The starting design is a nanobody of 120 residues, modelled against a dehydrogenase (DH) domain-containing protein from Pseudomonas.

Target sequence, possibly a single domain of the protein: MTIESKDWYAQNNTMPGDQFFRVYGKVTVNHPGIEPVLVPYEGPQFLDLAMRLTLKLVEHEGIFPAVVCEKNVSFSAEALTQNVPFVEIRHEGKRLISMQVQQTC

Starting nanobody: QVQLQESGGGLVQPGGSLRLSCAASGLISSKAVMSWYRQAPGKERELVATTALGTPLAQYADSVKGRFTISRDNAKNTVSLQMNSLKPEDTAVYYCNLRYFSRTGEEEYWGQGTQVTVSS

The predicted pose of the binder on its target:
């Protein structure tokens, strides 16, 4: 199943006193009870200098209308100590999208 | 148009050394990533080493760590792969790869490959 997504960006901020690594995006889901979640990638290494995240779709219990909706998804962590050039989002073992990391300070 | 020019392949005995070079020409981002891949007959293409043009990062496949060294010359947009202590299992066609993001999206380019043969 191909997931529609858009408006991705990744930022590694190294300003003293305000250091973080963040990724944001928007993901289209089939109903409101589905929550997109970004987690660290735990599969085999690719060795291409990309930081990887896994997009999971978490189904919440309950009864939900069958309404396609767009949800924000984000990932936050401590700033990366190395200036990795790319972030890649994977879903169900496949590459969803890659993006350049914005290095800010 | 970006063009990749590879050189340095050849025939060498086990335990020998070779140095591959890949020169990128054309308009490219200073944040590009350059890689060496290899493909032995009947096998899938595999990543060997990667470096970034904009930062001093490098990664290596486990099978080549300690034997291969990737290096770069940012002024010439050139990446080299020093291959020491070569083994017969290093025999493959070696390909240069370049990736970066332009205003129109993700760009990827491949060289035509250079043969490395390690044989007695």
């Amino acid at each position: 199943m191909t997931i529609e997504s858009k408006d991705w960006y990744a930022q590694n901020n190294t300003m003293p006193g305000d250091q973080f690594f963040r990724v944001y995006g928007k993901v289209t889901v089939n109903h409101p009870g589905i929550e997109p979640v970004l987690v660290p990638y735990e599969g085999p290494q690719f060795l291409d200098l990309a930081m990887r995240l896994t997009l999971k779709l978490v189904e919440h219990e309950g009864i939900f209308p069958a309404v396609v909706c767009e949800k924000n998804v984000s990932f936050s962590a401590e700033a990366l100590t190395q200036n990795v050039p790319f972030v890649e989002i994977r879903h169900e073992g496949k590459r969803l999208i890659s993006m350049q990391v914005q290095q800010t300070c | 148009q970006v063009q990749l020019q590879e050189s340095g392949g050849g025939l060498v005995q086990p335990g020998g050394s070779l140095r591959l070079s890949c020169a990128a020409s054309g308009l490219i981002s200073s944040k590009a990533v350059m890689s060496w891949y290899r493909q032995a007959p009947g096998k899938e293409r595999e990543l060997v080493a990667t470096t970034a043009l904009g930062t001093p990062l490098a990664q290596y496949a486990d099978s080549v760590k300690g034997r291969f060294t990737i290096s770069r010359d940012n002024a010439k947009n050139t990446v080299s792969l020093q291959m020491n202590s070569l083994k017969p299992e290093d025999t493959a066609v070696y390909y240069c790869n370049l990736r970066y993001f332009s205003r129109t999206g993700e760009e990827e380019y491949w060289g035509q490959g250079t043969q490395v043969t390690v044989s007695s």

All structures and binding effects described here are computed predictions, not laboratory measurements. Residues are numbered sequentially along each chain, without an antibody numbering scheme.

The nanobody's CDR2 lies against target loops: Thr50, Leu57 and Gln59 gather around the target's Leu49, with Thr50 and Gln59 also hydrogen bonding to the nearby target backbone. Val33 of CDR1 rests on target Pro85 and Phe86. In CDR3, Phe101 covers target Phe86 and the strand from Ser98 to Gln100, while Arg99 and Glu106 form salt bridges with target Asp48 and Arg95, respectively. Each mutant is compared with the working design, the best so far, which begins as this nanobody.

## Mutant 1: S102Y

Is the S102Y mutant predicted to bind more tightly or more loosely than the working design? More tightly. Ser102 in CDR3 has no lasting contact with the target, whereas Tyr102 forms a main-chain hydrogen bond with the backbone of target Gln100. Elsewhere, the binder's Phe101 gains a backbone hydrogen bond to Gln100, its Arg99 a salt bridge with target Glu88, and its Thr104 a contact with target Trp8.

Binder Gln59 gives up its bond to target Asp48, and Phe101 its contact with target Met99. Tyrosine may therefore help by reseating the whole loop along the target strand. The replacement is kept.

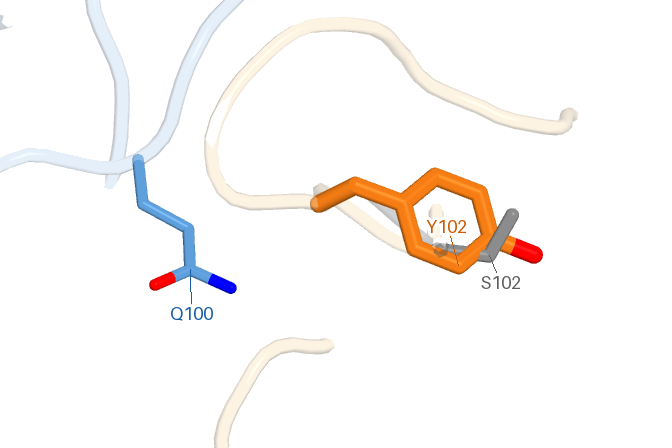
S102Y near target Gln100, with the old binder laid onto the new pose, the old side chain in gray, the new one in orange and the target in blue. Dashes in these pictures mark polar contacts in a single prediction; only those that persist from model to model count as bonds in the text.

## Mutant 2: K31N

How does K31N change the predicted affinity? It probably raises it. Lys31 in CDR1 leans on target Gln100, which the shorter Asn31 only grazes. No new contact explains the gain, so the benefit may lie in removing a long, positively charged side chain. K31N joins the working design.

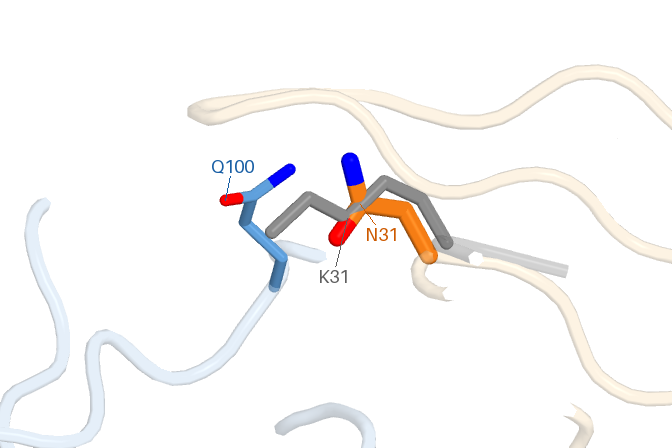
K31N beside target Gln100.

## Mutant 3: S30G

Does S30G improve on the working design? No, predicted binding is on a par. Neither serine nor glycine at this CDR1 position makes a stable contact with the target, so there seems little to lose by removing the side chain. Ser30 stays.

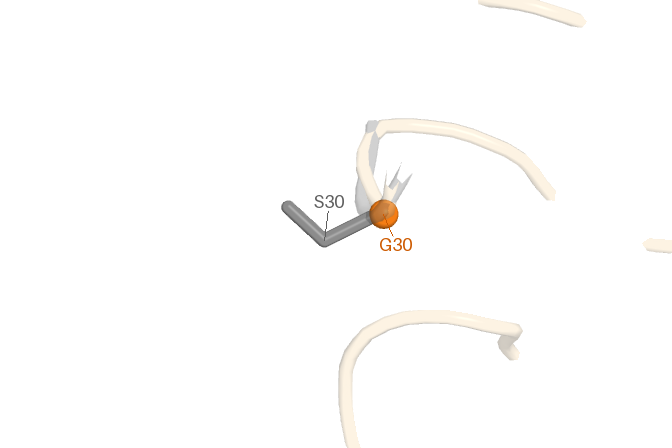
S30G, with no target residue near enough to draw.

## Mutant 4: Y102H

Is the Y102H mutant a tighter or a looser binder? Much looser, by prediction. The backbone hydrogen bond between binder Tyr102 and target Gln100 disappears, and His102 merely brushes target Met99 and Gln100. Binder Asn31 settles against Gln100 without making up the loss. The smaller, more polar ring may fail to hold the loop as tyrosine does, and Tyr102 remains.

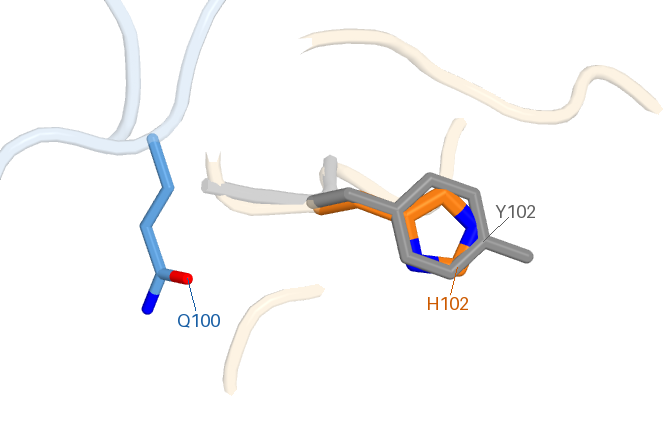
Y102H beside target Gln100.

## Mutant 5: F101N

What does F101N do to affinity? It is predicted to lower it sharply. Binder Phe101 lies against target Phe86 and Ser98 and makes a backbone hydrogen bond to Gln100. With asparagine, the nanobody cannot be placed reliably on the target. A small polar amide is presumably a poor substitute for a ring that meets another aromatic residue. Phe101 is retained.

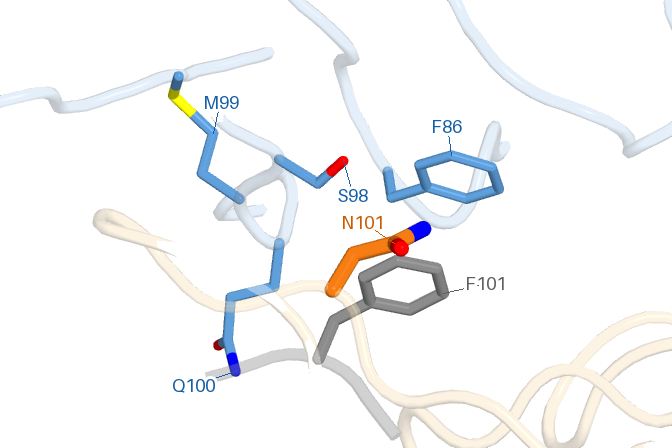
F101N laid onto the earlier design's pose, with target Phe86, Ser98, Met99 and Gln100.

## Mutant 6: R103Y

Does binding improve with R103Y? No, predicted binding declines. Arg103 in CDR3 only skims target Tyr9, Met99, Gln100 and Gln102. Tyr103 sits against Tyr9 and Gln102 and pairs its backbone with that of Gln100, while binder Asn31 and Tyr102 also gain contacts with Gln100. These additions do not explain the decline, but they show that a fuller interface need not be a better one. Arg103 stays.

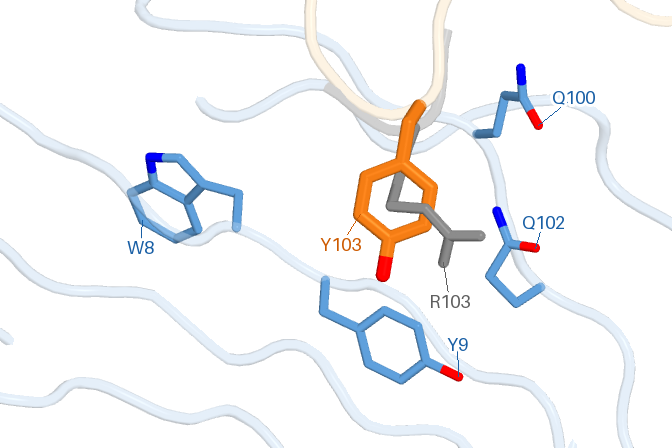
R103Y among target Trp8, Tyr9, Gln100 and Gln102.

## Mutant 7: Y102I

Does Y102I tighten or loosen binding relative to the working design? It loosens it greatly in the prediction. Where binder Tyr102 bonds to the backbone of target Gln100, the isoleucine mutant has no dependable modelled arrangement at all. Taken with serine and histidine, this suggests that tyrosine's particular size and shape matter, since neither hydrophobicity nor a ring alone suffices. The replacement is dropped.

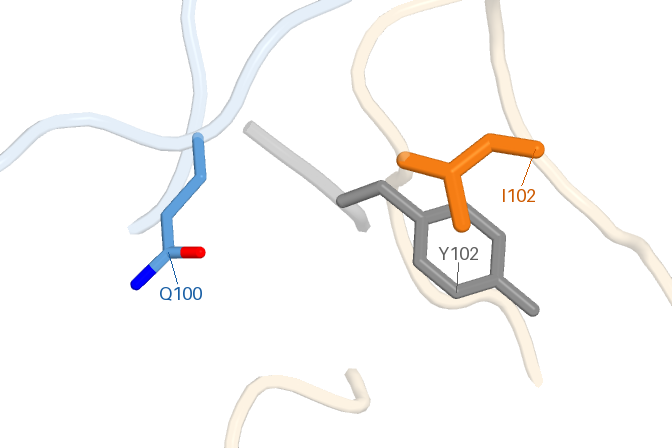
Y102I beside target Gln100.

## Mutant 8: Q59I

How does Q59I affect affinity for the target? Predicted affinity falls steeply. Gln59 in CDR2 rests against target Leu47 and Leu49, but the isoleucine mutant finds no convincing position on the target, leaving no new contacts to compare. Despite its greasy neighbours, this site may need glutamine's reach or its polar tip. Gln59 remains.

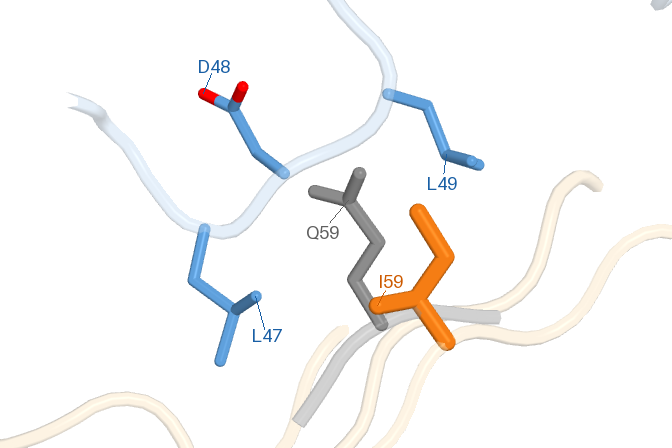
Q59I with target Leu47, Asp48 and Leu49.

## Mutant 9: N31T

Is N31T an improvement on the working design? No, it is expected to bind about equally well. Binder Thr31 sits more closely against target Gln100 than Asn31 does, while binder Thr55 loses a hydrogen bond to the backbone of target Asn83. The result fits the idea that a small, neutral, polar residue suits position 31. Asn31 is retained.

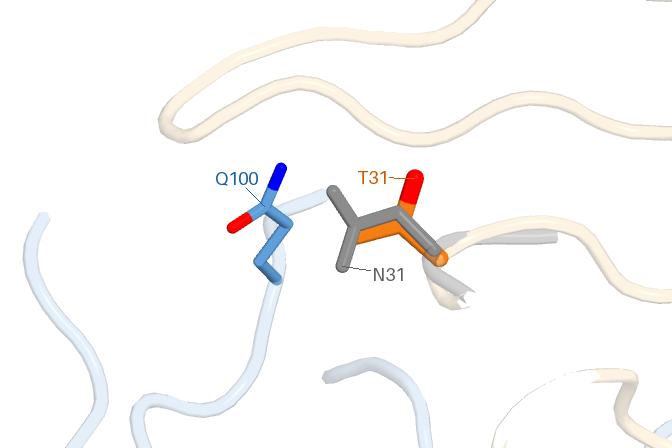
N31T beside target Gln100.

## Mutant 10: Q59L

Is the Q59L mutant tighter or looser than the working design? It is computed to be far looser. Binder Leu59 still touches target Leu47 and Leu49, as glutamine does, but binder Thr55 loses both its hydrogen bond and its packing with target Asn83. Since isoleucine also fares badly, glutamine's unbranched, polar side chain may help seat CDR2 as a whole. Gln59 stays.

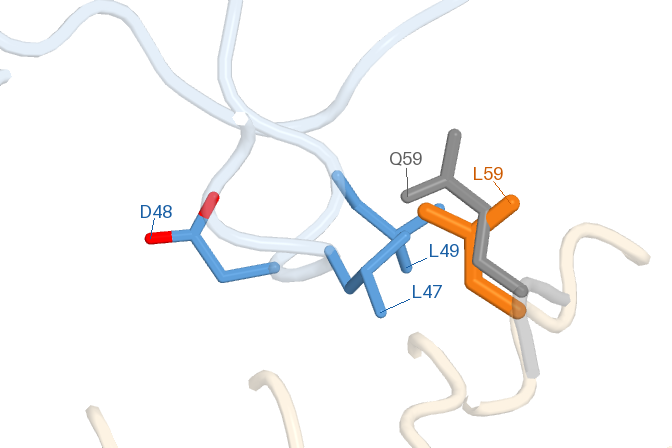
Q59L with target Leu47, Asp48 and Leu49.

## Mutant 11: L57H

How does L57H change the modelled affinity? It probably lowers it. Leu57 in CDR2 nestles against target Leu49 and Gln82, whereas His57 keeps only a glancing contact with Leu49. Binder Thr55 also comes away from target Asn83. A flat, polar ring likely fits this spot less well than an aliphatic side chain, and Leu57 remains.

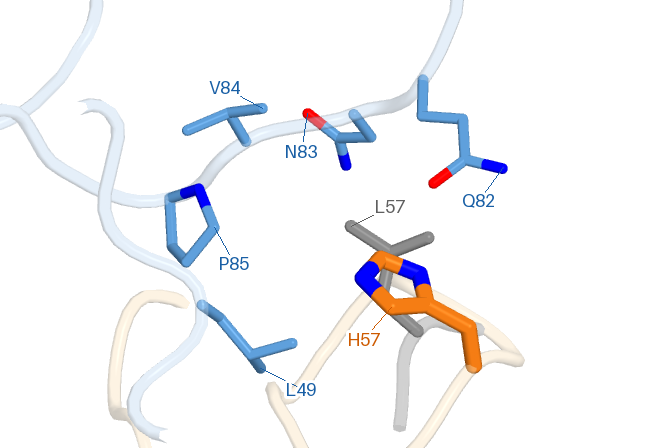
L57H with target Leu49, Gln82, Asn83, Val84 and Pro85.

## Mutant 12: L57F

Does L57F give better binding than the working design? No, predicted binding is far weaker. Binder Leu57 fits against target Leu49 and Gln82, but with phenylalanine no trustworthy complex emerges. Both rings tried here do worse than leucine, which suggests that shape matters and hydrophobicity is not enough. The replacement is set aside.

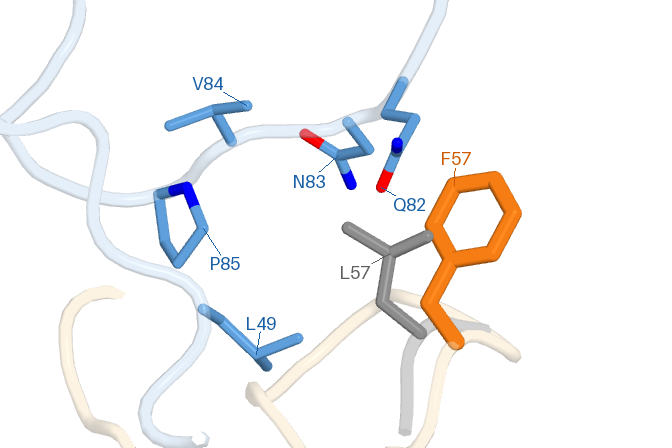
L57F with target Leu49, Gln82, Asn83, Val84 and Pro85.

## Mutant 13: T104Q

Does the T104Q mutant hold the target more tightly or more loosely? More tightly, according to the prediction. Thr104 in CDR3 simply rests on target Trp8. Gln104 lies against target Asp7 and hydrogen bonds to the backbone of both Asp7 and Trp8. Its longer side chain probably brings an amide within reach of main-chain groups in this target loop. T104Q is carried forward with S102Y and K31N.

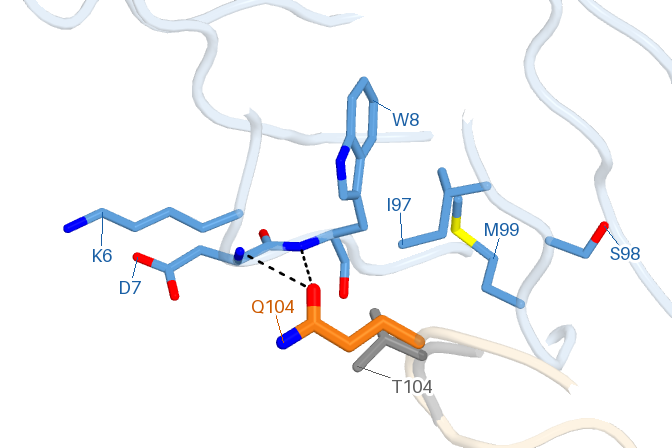
T104Q with target Lys6, Asp7, Trp8, Ile97, Ser98 and Met99.

## Mutant 14: R103Y

With Gln104 now in the binder, how does R103Y change the predicted affinity? It probably lowers it, as before. Binder Tyr103 trades arginine's faint contacts with target Trp8, Tyr9, Met99, Gln100 and Gln102 for firmer ones with Tyr9 and Gln102. Again the contacts leave the result unexplained, though arginine's charge or flexibility may be useful. Arg103 is retained.

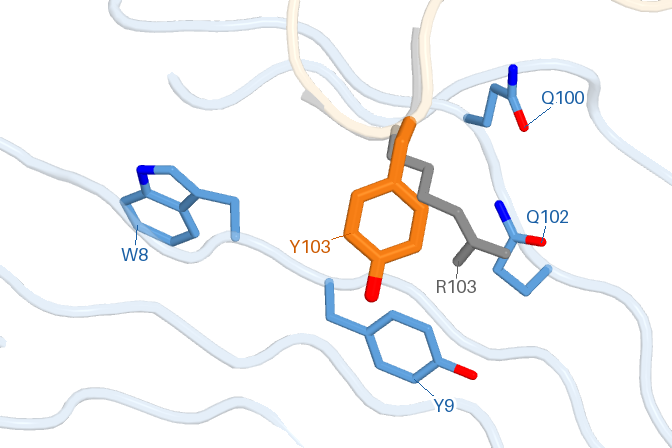
R103Y among target Trp8, Tyr9, Gln100 and Gln102.

## Mutant 15: S30G

Does S30G improve binding in the updated working design? No, the two are predicted to bind alike. Binder position 30 stays out of lasting contact with either residue. Binder Arg103 moves against target Gln100, to no evident benefit, and Ser30 stays.

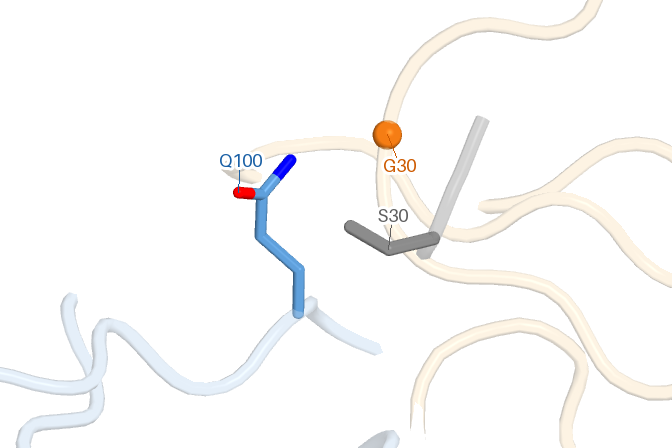
S30G, with the old binder laid onto the new pose and target Gln100 drawn.

## Mutant 16: P56D

Is the P56D mutant a tighter or a looser binder? Neither, as its computed affinity roughly matches the working design's. Neither Pro56 nor Asp56 in CDR2 engages the target steadily. The neighbouring Thr55 loses its hydrogen bond to target Asn83, as it does with N31T, suggesting that this bond alone is dispensable. Pro56 remains.

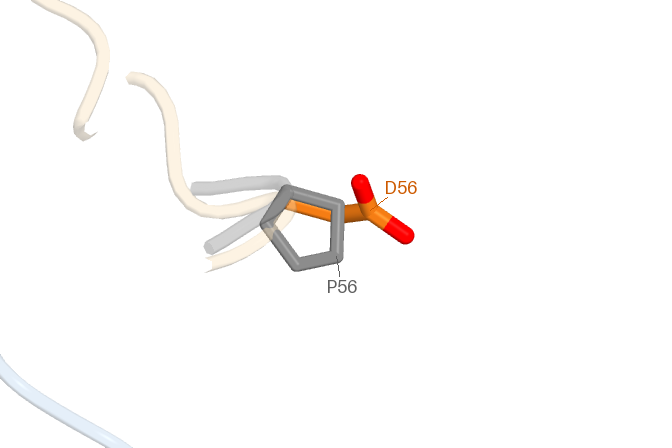
P56D, with no target residue near enough to draw.

## Mutant 17: G105T

What effect does G105T have on affinity? The prediction is a large drop. Gly105 in CDR3 makes a backbone hydrogen bond with the main chain of target Ser98, while Thr105 has no stable contact. The binder also loses Phe101's bond to target Gln100, Arg99's salt bridge with target Glu88 and Ala52's contact with target Pro85.

New contacts from binder Asn31, Leu57 and Gln59 do not compensate. Glycine probably permits a close approach or a backbone shape that branched threonine cannot, and Gly105 is kept.

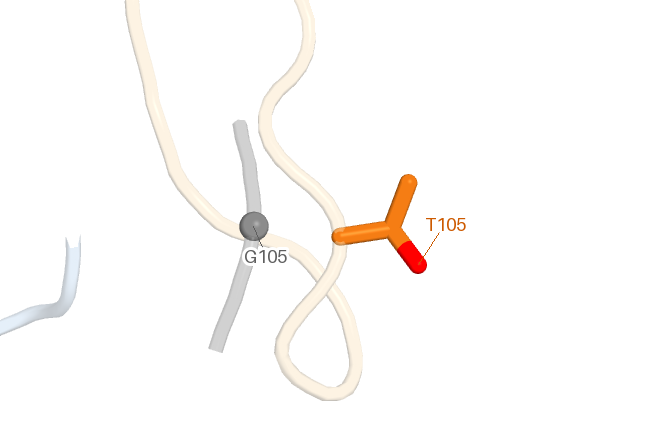
G105T, with the old binder laid onto the new pose and no target residue near enough to draw.

## What the predictions favor

The best design overall is K31N/S102Y/T104Q. It is predicted to bind far better than the starting nanobody, with moderate confidence in the modelled interface.

Final nanobody: QVQLQESGGGLVQPGGSLRLSCAASGLISSNAVMSWYRQAPGKERELVATTALGTPLAQYADSVKGRFTISRDNAKNTVSLQMNSLKPEDTAVYYCNLRYFYRQGEEEYWGQGTQVTVSS

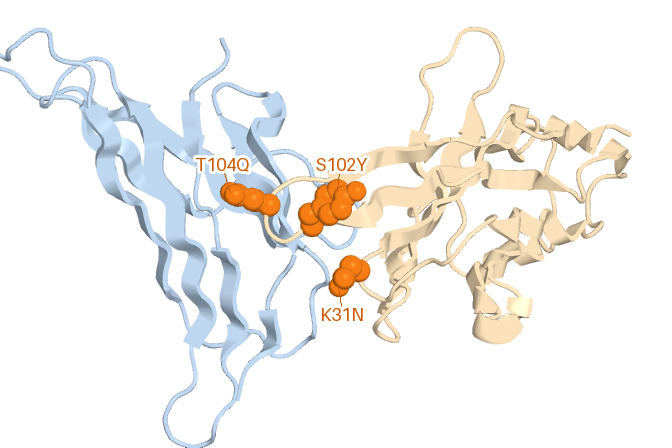
The whole final complex, with the target in pale blue, the binder in pale orange and the side chains of K31N/S102Y/T104Q as orange spheres.

The predictions favor a CDR3 that runs backbone to backbone along the target strand from Ser98 to Gln100. On the binder, that means an aromatic Phe101 against target Phe86, tyrosine at 102, glycine at 105, and a long polar Gln104 reaching the backbone of target Asp7 and Trp8. Binder Arg99 pairs with target Asp48 and Glu88, and binder Glu106 with target Arg95, although no mutant tests these charges or the contacts of binder Val33 and Thr50.

Around target Leu49, the favored binder residues are an aliphatic leucine at 57 and a polar glutamine at 59. A small neutral residue is preferred to lysine at binder position 31, while positions 30 and 56 tolerate the replacements tried. The predictions argue against rings at 57, branched hydrophobic residues at 59, asparagine at 101, histidine or isoleucine at 102, tyrosine at 103 and threonine at 105.